# Tuning a minibinder against a STAS domain

The target is a STAS domain-containing protein from Planctomycetia, possibly one domain of a longer chain.

Target sequence: MLNVQTVGSVNVIKVRSALQDECLANARKTVQDCLDKRRFWLILNLHDCPLINSQGLEFIVDSQQDCLARGGRLVVAEPQPLTSEILGVTGIDEQVAVYRDMRGALSDFAR

Starting binder, 69 residues: MRRRRLKRIDWKELGEVFLRAIEEVENEEEEEKLEEALESFRGFFEEEKEKKAFEELEEVLEKKRRRRR

In silico complex, binder last:
């Protein structure tokens, strides 16, 4: 399940289940909808996302690239411990900024 | 320019992360989801040594499942 909340110029996408299958399909649609509305500053909040598979990681990379292509960017916030380890092992955290909390993630866009 | 997907993955490190997570889970449904997620990474193991090691890891997970019933 997904929730989108606007904080200033930033859209916060909260993922509330494992980022796979139907949730992932909904996440892809959600990001595309943001881009269609010219919202290119995105935070993907994974606080309530217990698991991510390889397709979920590809989604993160692709979405970041789509934002970059439009002059914005996507960052990840509040990954659970397992997700944080997966992001590190796969090298995603070298391509996409990852923050422990929303304060850090929002501050990234304030610069 | 070639689109970046996942970087070359250290299969041993990834396997250890998933194995530790699976050992901490008491629920068979969650264990199965973790195993499915690990399986999704199989296509990124291109060398035969890595594929065989991945298969060995899956055998450890299956043995663990049997002991839990």
């Amino acid at each position: 399940m997904l929730n989108v909340q606007t904080v200033g110029s930033v859209n916060v996408i909260k993922v509330r289940s494992a980022l796979q299958d139907e949730c992932l399909a909904n996440a892809r649609k959600t990001v595309q909808d943001c881009l269609d509305k010219r919202r290119f500053w995105l935070i993907l909040n994974l606080h309530d996302c217990p698991l991510i598979n390889s397709q979920g990681l590809e989604f993160i990379v692709d979405s970041q690239q789509d934002c970059l292509a439009r002059g914005g960017r996507l960052v990840v916030a509040e990954p659970q411990p397992l997700t944080s380890e997966i992001l590190g092992v796969t090298g995603i955290d070298e391509q996409v900024a990852v923050y422990r909390d929303m304060r850090g993630a929002l501050s990234d866009f304030a610069r | 320019m070639r689109r970046r997907r996942l970087k070359r993955i250290d299969w041993k490190e990834l396997g250890e992360v998933f194995l530790r997570a699976i050992e901490e889970v008491e629920n068979e449904e969650e264990e199965e989801k973790l195993e499915e997620a690990l399986e999704s990474f199989r296509g990124f193991f291109e060398e035969e040594k890595e594929k065989k090691a991945f298969e060995e890891l899956e055998e450890v997970l299956e043995k663990k499942r049997r002991r839990r019933r």

The site on the target includes a loop around Q20, the stretch from P50 to D62, and another from L82 to Q95. The binder meets it with an N-terminal loop and two helices. All structures and effects here come from computation, with nothing measured in a lab.

Each round mutates the binder and compares it with the baseline, the best design so far. Target residues are always identified as such.

## Helix 2 and the surface around target N53

What does F18Y/A37I/S40Q/F44Y do? F18 touches target I86 and A37 target L51. S40 hydrogen-bonds to target S54, which F44 also contacts.

Prediction: a large loss of binding. No reliable pose emerges. Every replacement is bigger, so crowding is plausible.

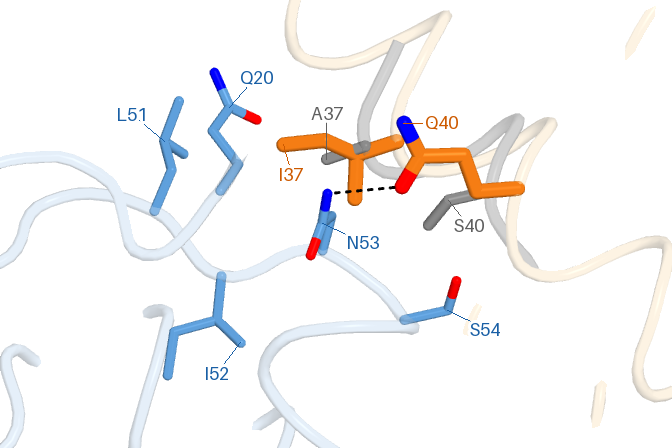
A37I and S40Q near target L51, N53 and S54, with old side chains gray, new ones orange and target residues blue. The close-ups each come from a single predicted structure, whose polar contacts are dashed; the text goes by what most predictions agree on, which may be fewer bonds.

How about E36N/S40T? E36 has no lasting contact, while S40 lies against target N53 and S54.

Prediction: computed binding drops sharply. The binder's placement is uncertain, leaving no contacts to explain why.

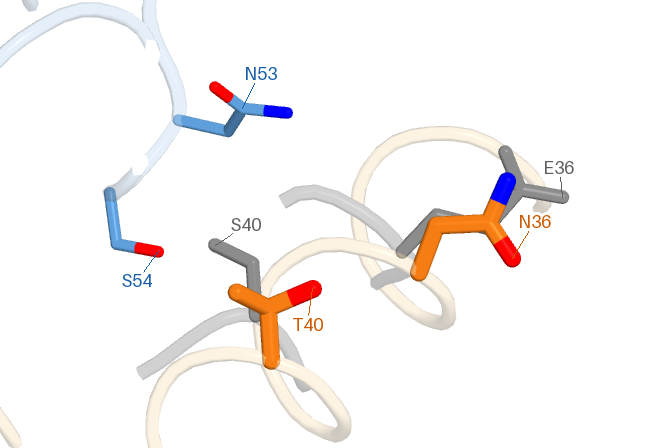
S40T and E36N by target N53 and S54, with the variant laid onto the earlier pose.

What comes of R4L/E13K/K33Q/E36N? R4 grazes target V61 and Q95, E13 rests on target V89, K33 brushes target L51, and E36 has no partner.

Prediction: the set strongly stabilizes the complex and becomes the baseline. N36 contacts target Q20 and hydrogen-bonds to target D21 and N53. Q33 meets target A18, K13 keeps target V89, and L4 has no steady contact. A neutral amide probably suits that aspartate better than glutamate does, but E36N was also in the previous round, so it cannot take sole credit.

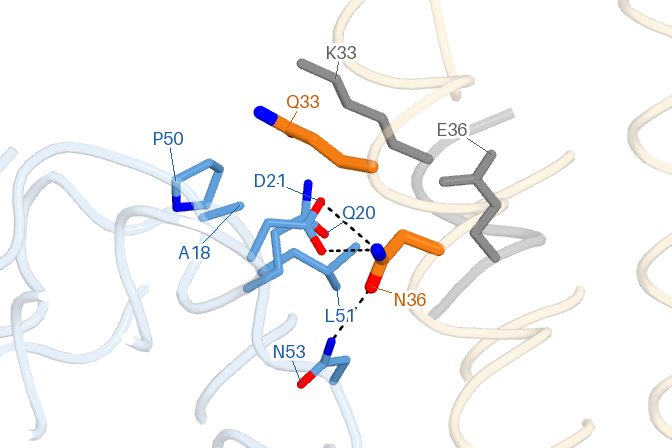
E36N and K33Q among target A18, Q20, D21 and N53.

Does V17I/S40T matter? V17, in helix 1, leans on target E85, and S40 bonds to target S54.

Prediction: binding is essentially unchanged, and the baseline stays. I17 also reaches target V89, while R5 loses target V61. T40 preserves serine's hydrogen bonds, presumably because its hydroxyl sits equally close to the backbone.

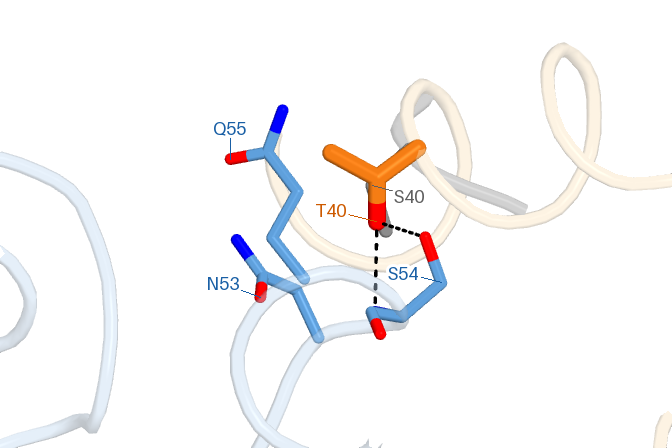
S40T beside target N53, S54 and Q55.

What happens with Q33I/L34F/N36D/S40N? Q33 touches target A18 and L34 target L51, while N36 and S40 bond around target N53 and S54.

Prediction: the variant binds far worse, with no dependable pose. One possible cause is repulsion between D36 and target D21.

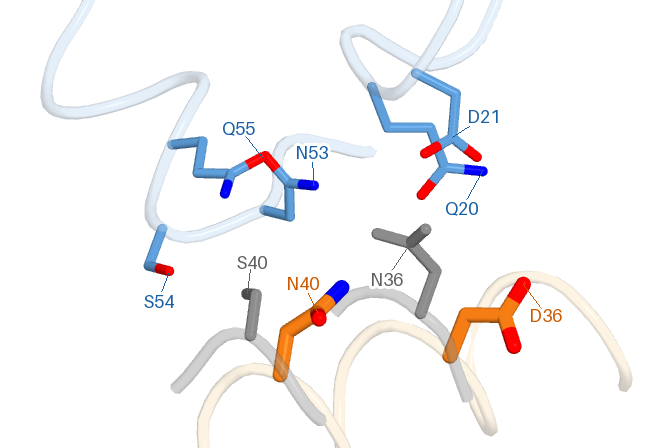
S40N and N36D near target D21, N53 and S54.

And K7V/K13Q/L34Y/S40N? K7 has no steady contact here. K13 meets target V89, L34 target L51, and S40 target N53 and S54.

Prediction: another large loss. N40 keeps the hydrogen bonds and Y34 adds target L82, but Q33 loses target A18, N36 loses target Q20, and I9 loses target T90. The bulkier residues may shift helix 2.

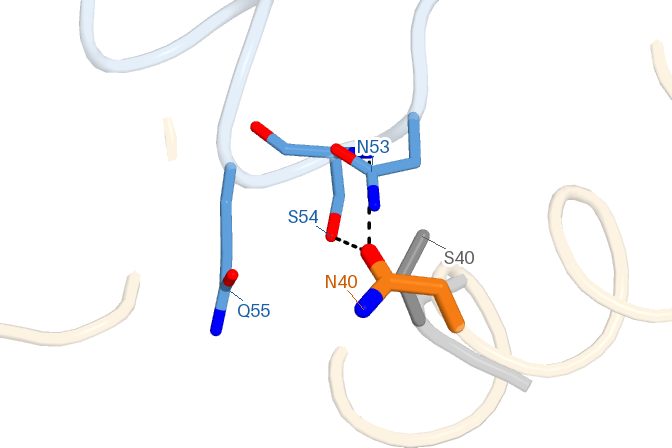
S40N alongside target N53, S54 and Q55.

## The N-terminal loop and helix 2

What is the effect of R5F/Q33T? R5 touches target V61 and Q65 and forms a salt bridge with target D62. Q33 contacts target A18.

Prediction: binding holds about level, so the baseline stands. F5 keeps only target V61, and T33 switches to target L51. The salt bridge looks dispensable, perhaps because it is exposed to water.

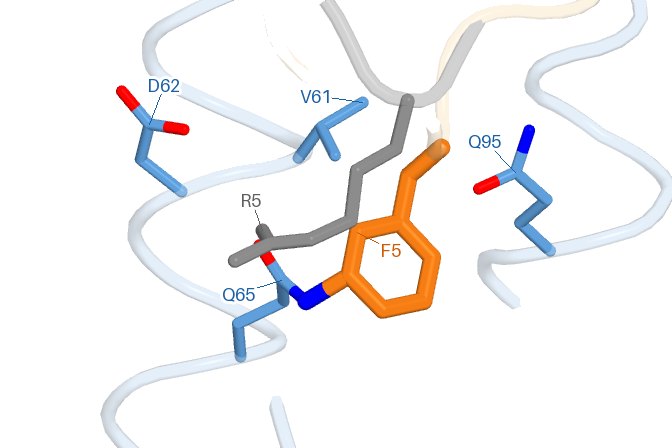
R5F near target V61, D62 and Q65.

How does N36Y/S40Q fare? N36 hydrogen-bonds to target D21 and N53, and S40 to target S54.

Prediction: the pair greatly destabilizes the complex. Y36 and Q40 still touch the target, but those hydrogen bonds vanish. The longer side chains probably put their polar groups out of position.

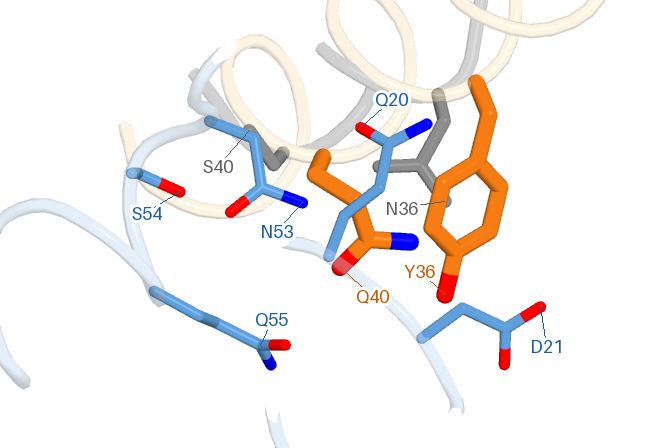
N36Y and S40Q facing target D21, N53 and S54.

What about Q33R/F44L? Q33 sits against target A18, and F44 against target S54.

Prediction: no real change in binding, and no new baseline. R33 adds target P50, while L44 only skims target S54. Both positions seem tolerant.

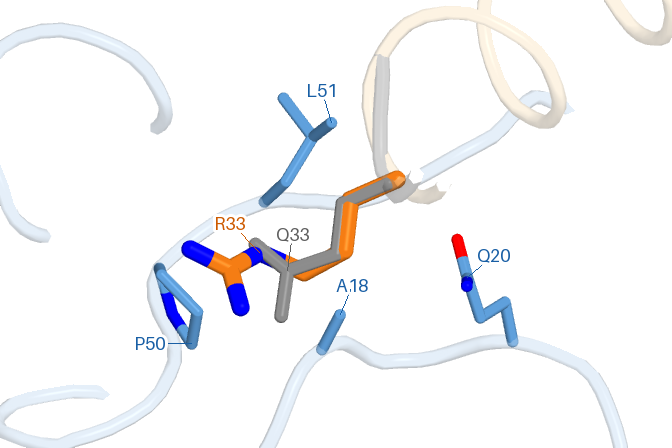
Q33R near target A18 and P50.

Where does R5K/W11V/N27T/S40T lead? R5 pairs with target D62 and S40 bonds to target S54. W11 and N27 have no steady partners.

Prediction: computed binding stays about the same, as does the baseline. K5 gives up the salt bridge, T40 retains the hydrogen bonds, and L4 settles against target L57 and V61, possibly compensating.

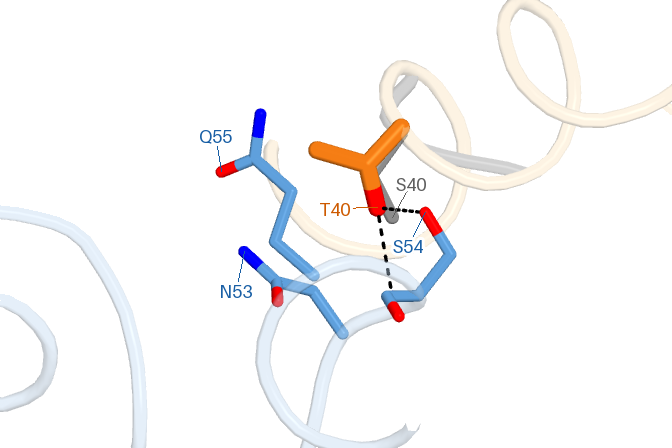
S40T next to target N53 and S54.

## Helix 1 and the flanking contacts

What follows from V17I/R20K/N36E/E46S? V17 touches target E85, which also forms a salt bridge with R20. N36 bonds to target D21 and N53, and E46 makes no lasting contact.

Prediction: binding is greatly reduced. I17 adds target V89, but K20 and E36 lose their partners. Since V17I was tolerated earlier, those missing polar contacts are likelier causes.

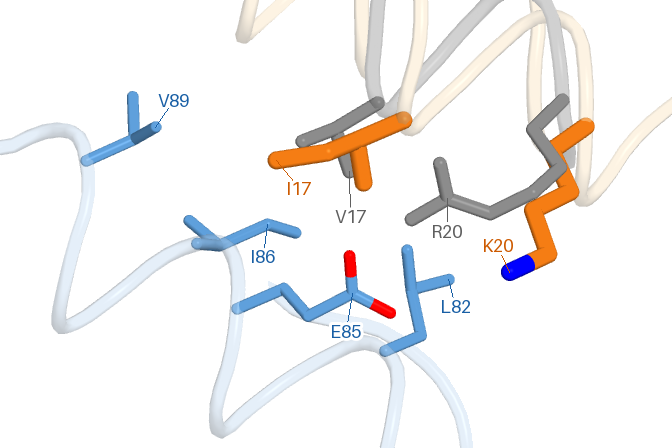
V17I and R20K near target E85 and V89.

What does L4A/L6V/R20Y/Q33I bring? L4 has no steady contact, L6 touches target I92, R20 pairs with target E85, and Q33 meets target A18.

Prediction: computed binding goes down. I33 adds target L51, but V6 loses target I92 and Y20 forms no salt bridge. Shorter reach at 6 and the lost charge at 20 may both matter.

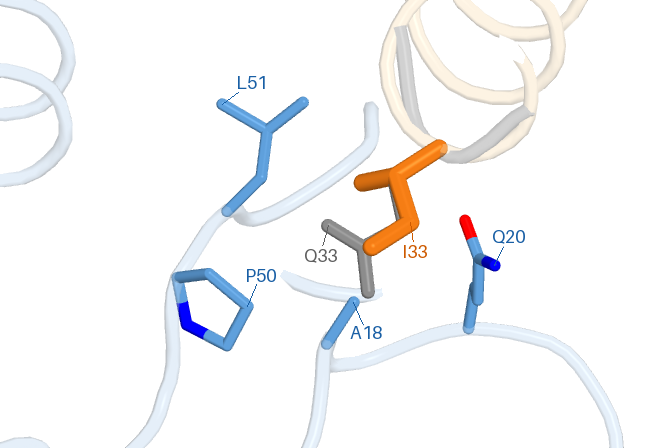
Q33I beside target A18 and L51.

How does D10A/S40T compare? D10 grazes target V89, and S40 bonds to target S54.

Prediction: binding is improved, and both mutations carry forward. T40 keeps the bonds and A10 brushes target V89 and T90. L4 gains target L57 and I92, and L6 gains target T90, though R5 and I9 lose contacts. S40T brought no predicted gain in earlier combinations, so removing a charge beside a hydrophobic patch may be what helps.

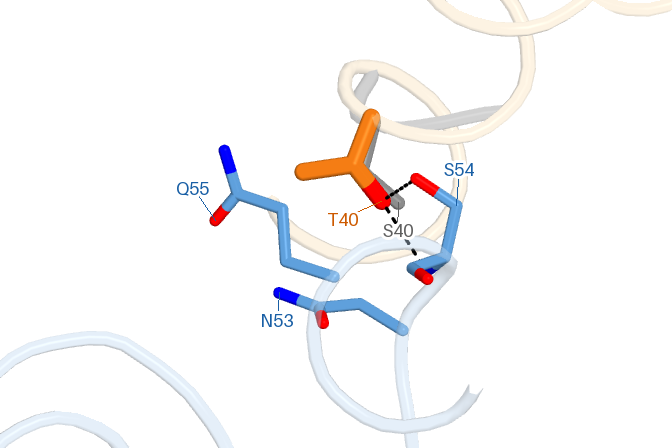
S40T with target N53, S54 and Q55.

What happens with R3N/N36H? R3 touches target Q65 and forms a salt bridge with target D66. N36 bonds to target D21 and N53.

Prediction: a steep fall in binding. H36 keeps the bond to target D21 but loses target N53. N3 has no steady contact, and L4 leaves target L57, E58 and I92. Either end of the interface could be responsible.

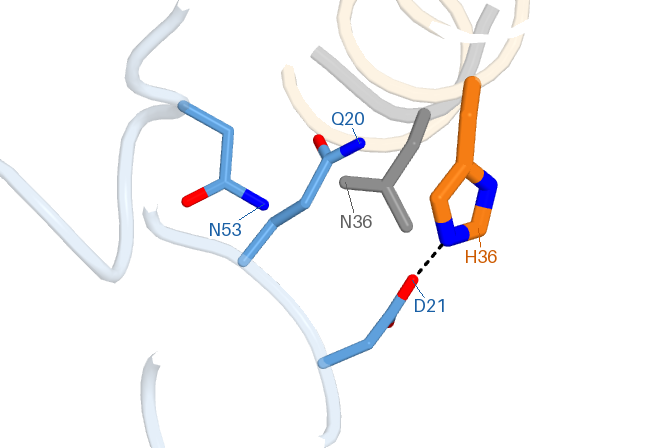
N36H by target Q20, D21 and N53.

And I9G/F44Y? I9, in the loop, now has no steady contact, and F44 only skims target S54.

Prediction: this pair stabilizes the complex and joins the baseline. Neither residue gains a contact, and L4 loses target I92, so the contacts do not explain it. Glycine might let the loop bend more comfortably.

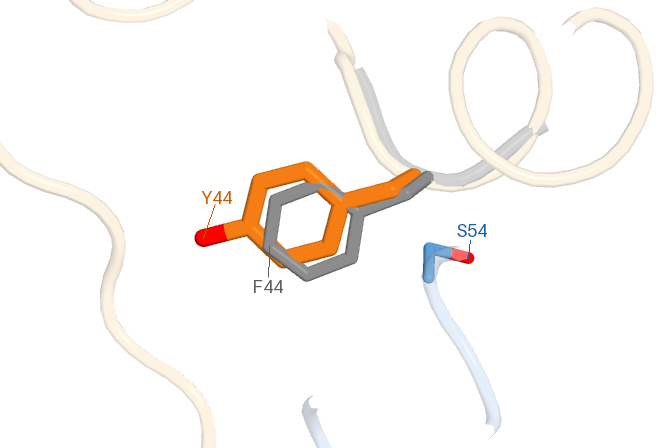
F44Y near target S54.

## The N-terminal loop and the hydrophobic contacts

What does R5K/K12V do? R5 now just brushes target Q95, and K12 in helix 1 has no steady partner.

Prediction: computed binding falls a long way. K5 grazes target T90 and Q95, and the distant N36 loses its bond to target D21. R5K was tolerated before, so K12V may be the cause, perhaps because valine suits helices poorly.

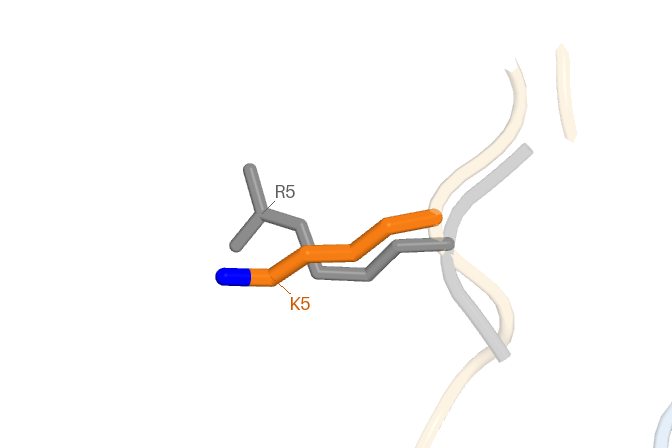
R5K, with no target residue close enough to draw.

How about M1S/L38I? Neither M1 nor L38, in helix 2, steadily touches the target.

Prediction: binding is about the same, and the baseline remains. The replacements also stay clear of the target, which probably explains the result.

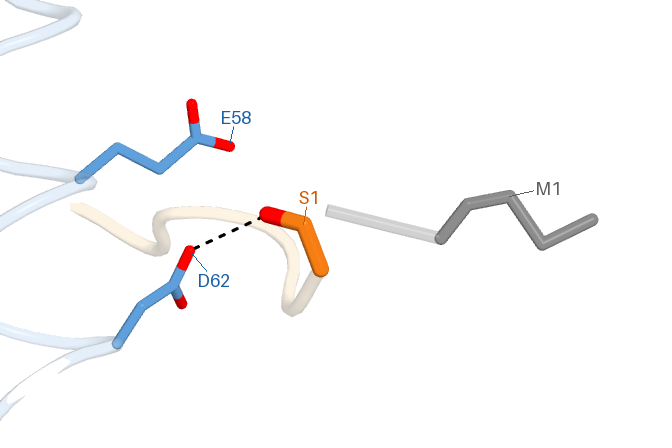
M1S near target E58 and D62, with the old binder laid onto the new pose.

What comes of L4I/L6R/F18Y/A37N? L4 lies on target L57, E58 and V61, and L6 on target T90 and I92. F18 meets target I86, and A37 target L51 and N53.

Prediction: the set strongly destabilizes the complex. Y18 and N37 hydrogen-bond to the backbone of target I52, but R6 disengages and K7 loses its backbone bond to target T90. L14 and V17 lose contacts too. New polar bonds apparently cannot make up for the disrupted packing.

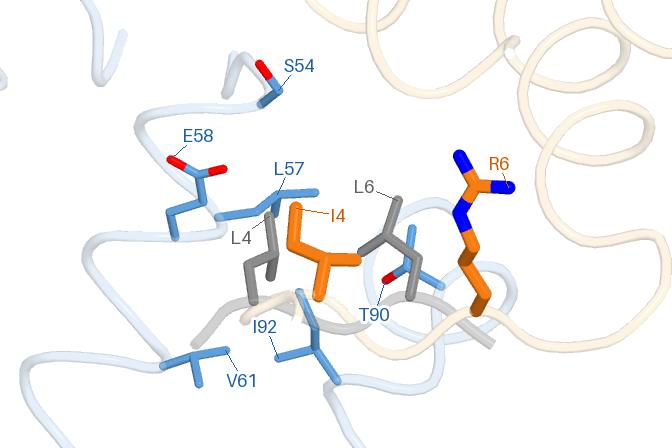
L4I and L6R around target L57, V61, T90 and I92.

Does R2E/V17I/L34M/A37V change things? R2 grazes target E58, and V17 touches target E85 and V89. L34 and A37 contact target L51, with A37 also meeting target N53.

Prediction: the variant binds much worse. I17, M34 and V37 keep their partners, but E2 has none, and K7 and L14 lose their bond and packing, respectively, at target T90. Extra bulk may displace the helices, or the acidic target surface may repel E2.

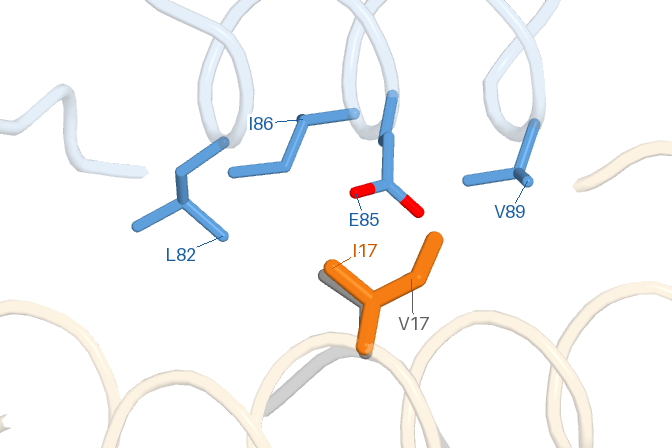
V17I among target L82, E85, I86 and V89.

## The interface as a whole

The best design carries R4L/I9G/D10A/E13K/K33Q/E36N/S40T/F44Y. It is predicted to bind far better than the start, with a confidently modelled interface.

Final binder: MRRLRLKRGAWKKLGEVFLRAIEEVENEEEEEQLENALETFRGYFEEEKEKKAFEELEEVLEKKRRRRR

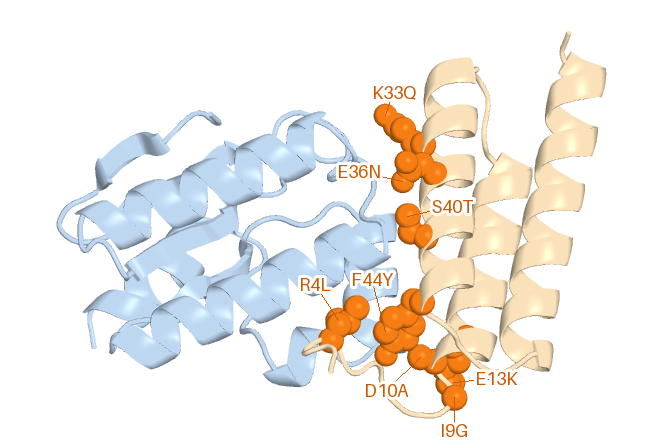
The final complex, target pale blue and binder pale orange, with changed side chains as orange spheres.

Because mutations came in groups, preferences at single positions are inferences. On helix 2, the predictions favor asparagine at 36, bridging target D21 and N53, and serine or threonine at 40, bonding to target S54. Alanine at 37 and leucine at 34 cover target L51, while F41 reaches target L57. Positions 33 and 44 accept more variety.

Elsewhere they favor hydrophobic side chains: L4 and L6 against target L57, V61 and I92, and L14, V17, F18 and A21 along target L82, I86 and V89. R20 and K7 pair with target E85 and E94, and K7's backbone bonds to target T90.

The predictions argue against acids or rings at 36, amides at 40, larger residues at 34 or 37, shortening or charging L6, and replacing R20.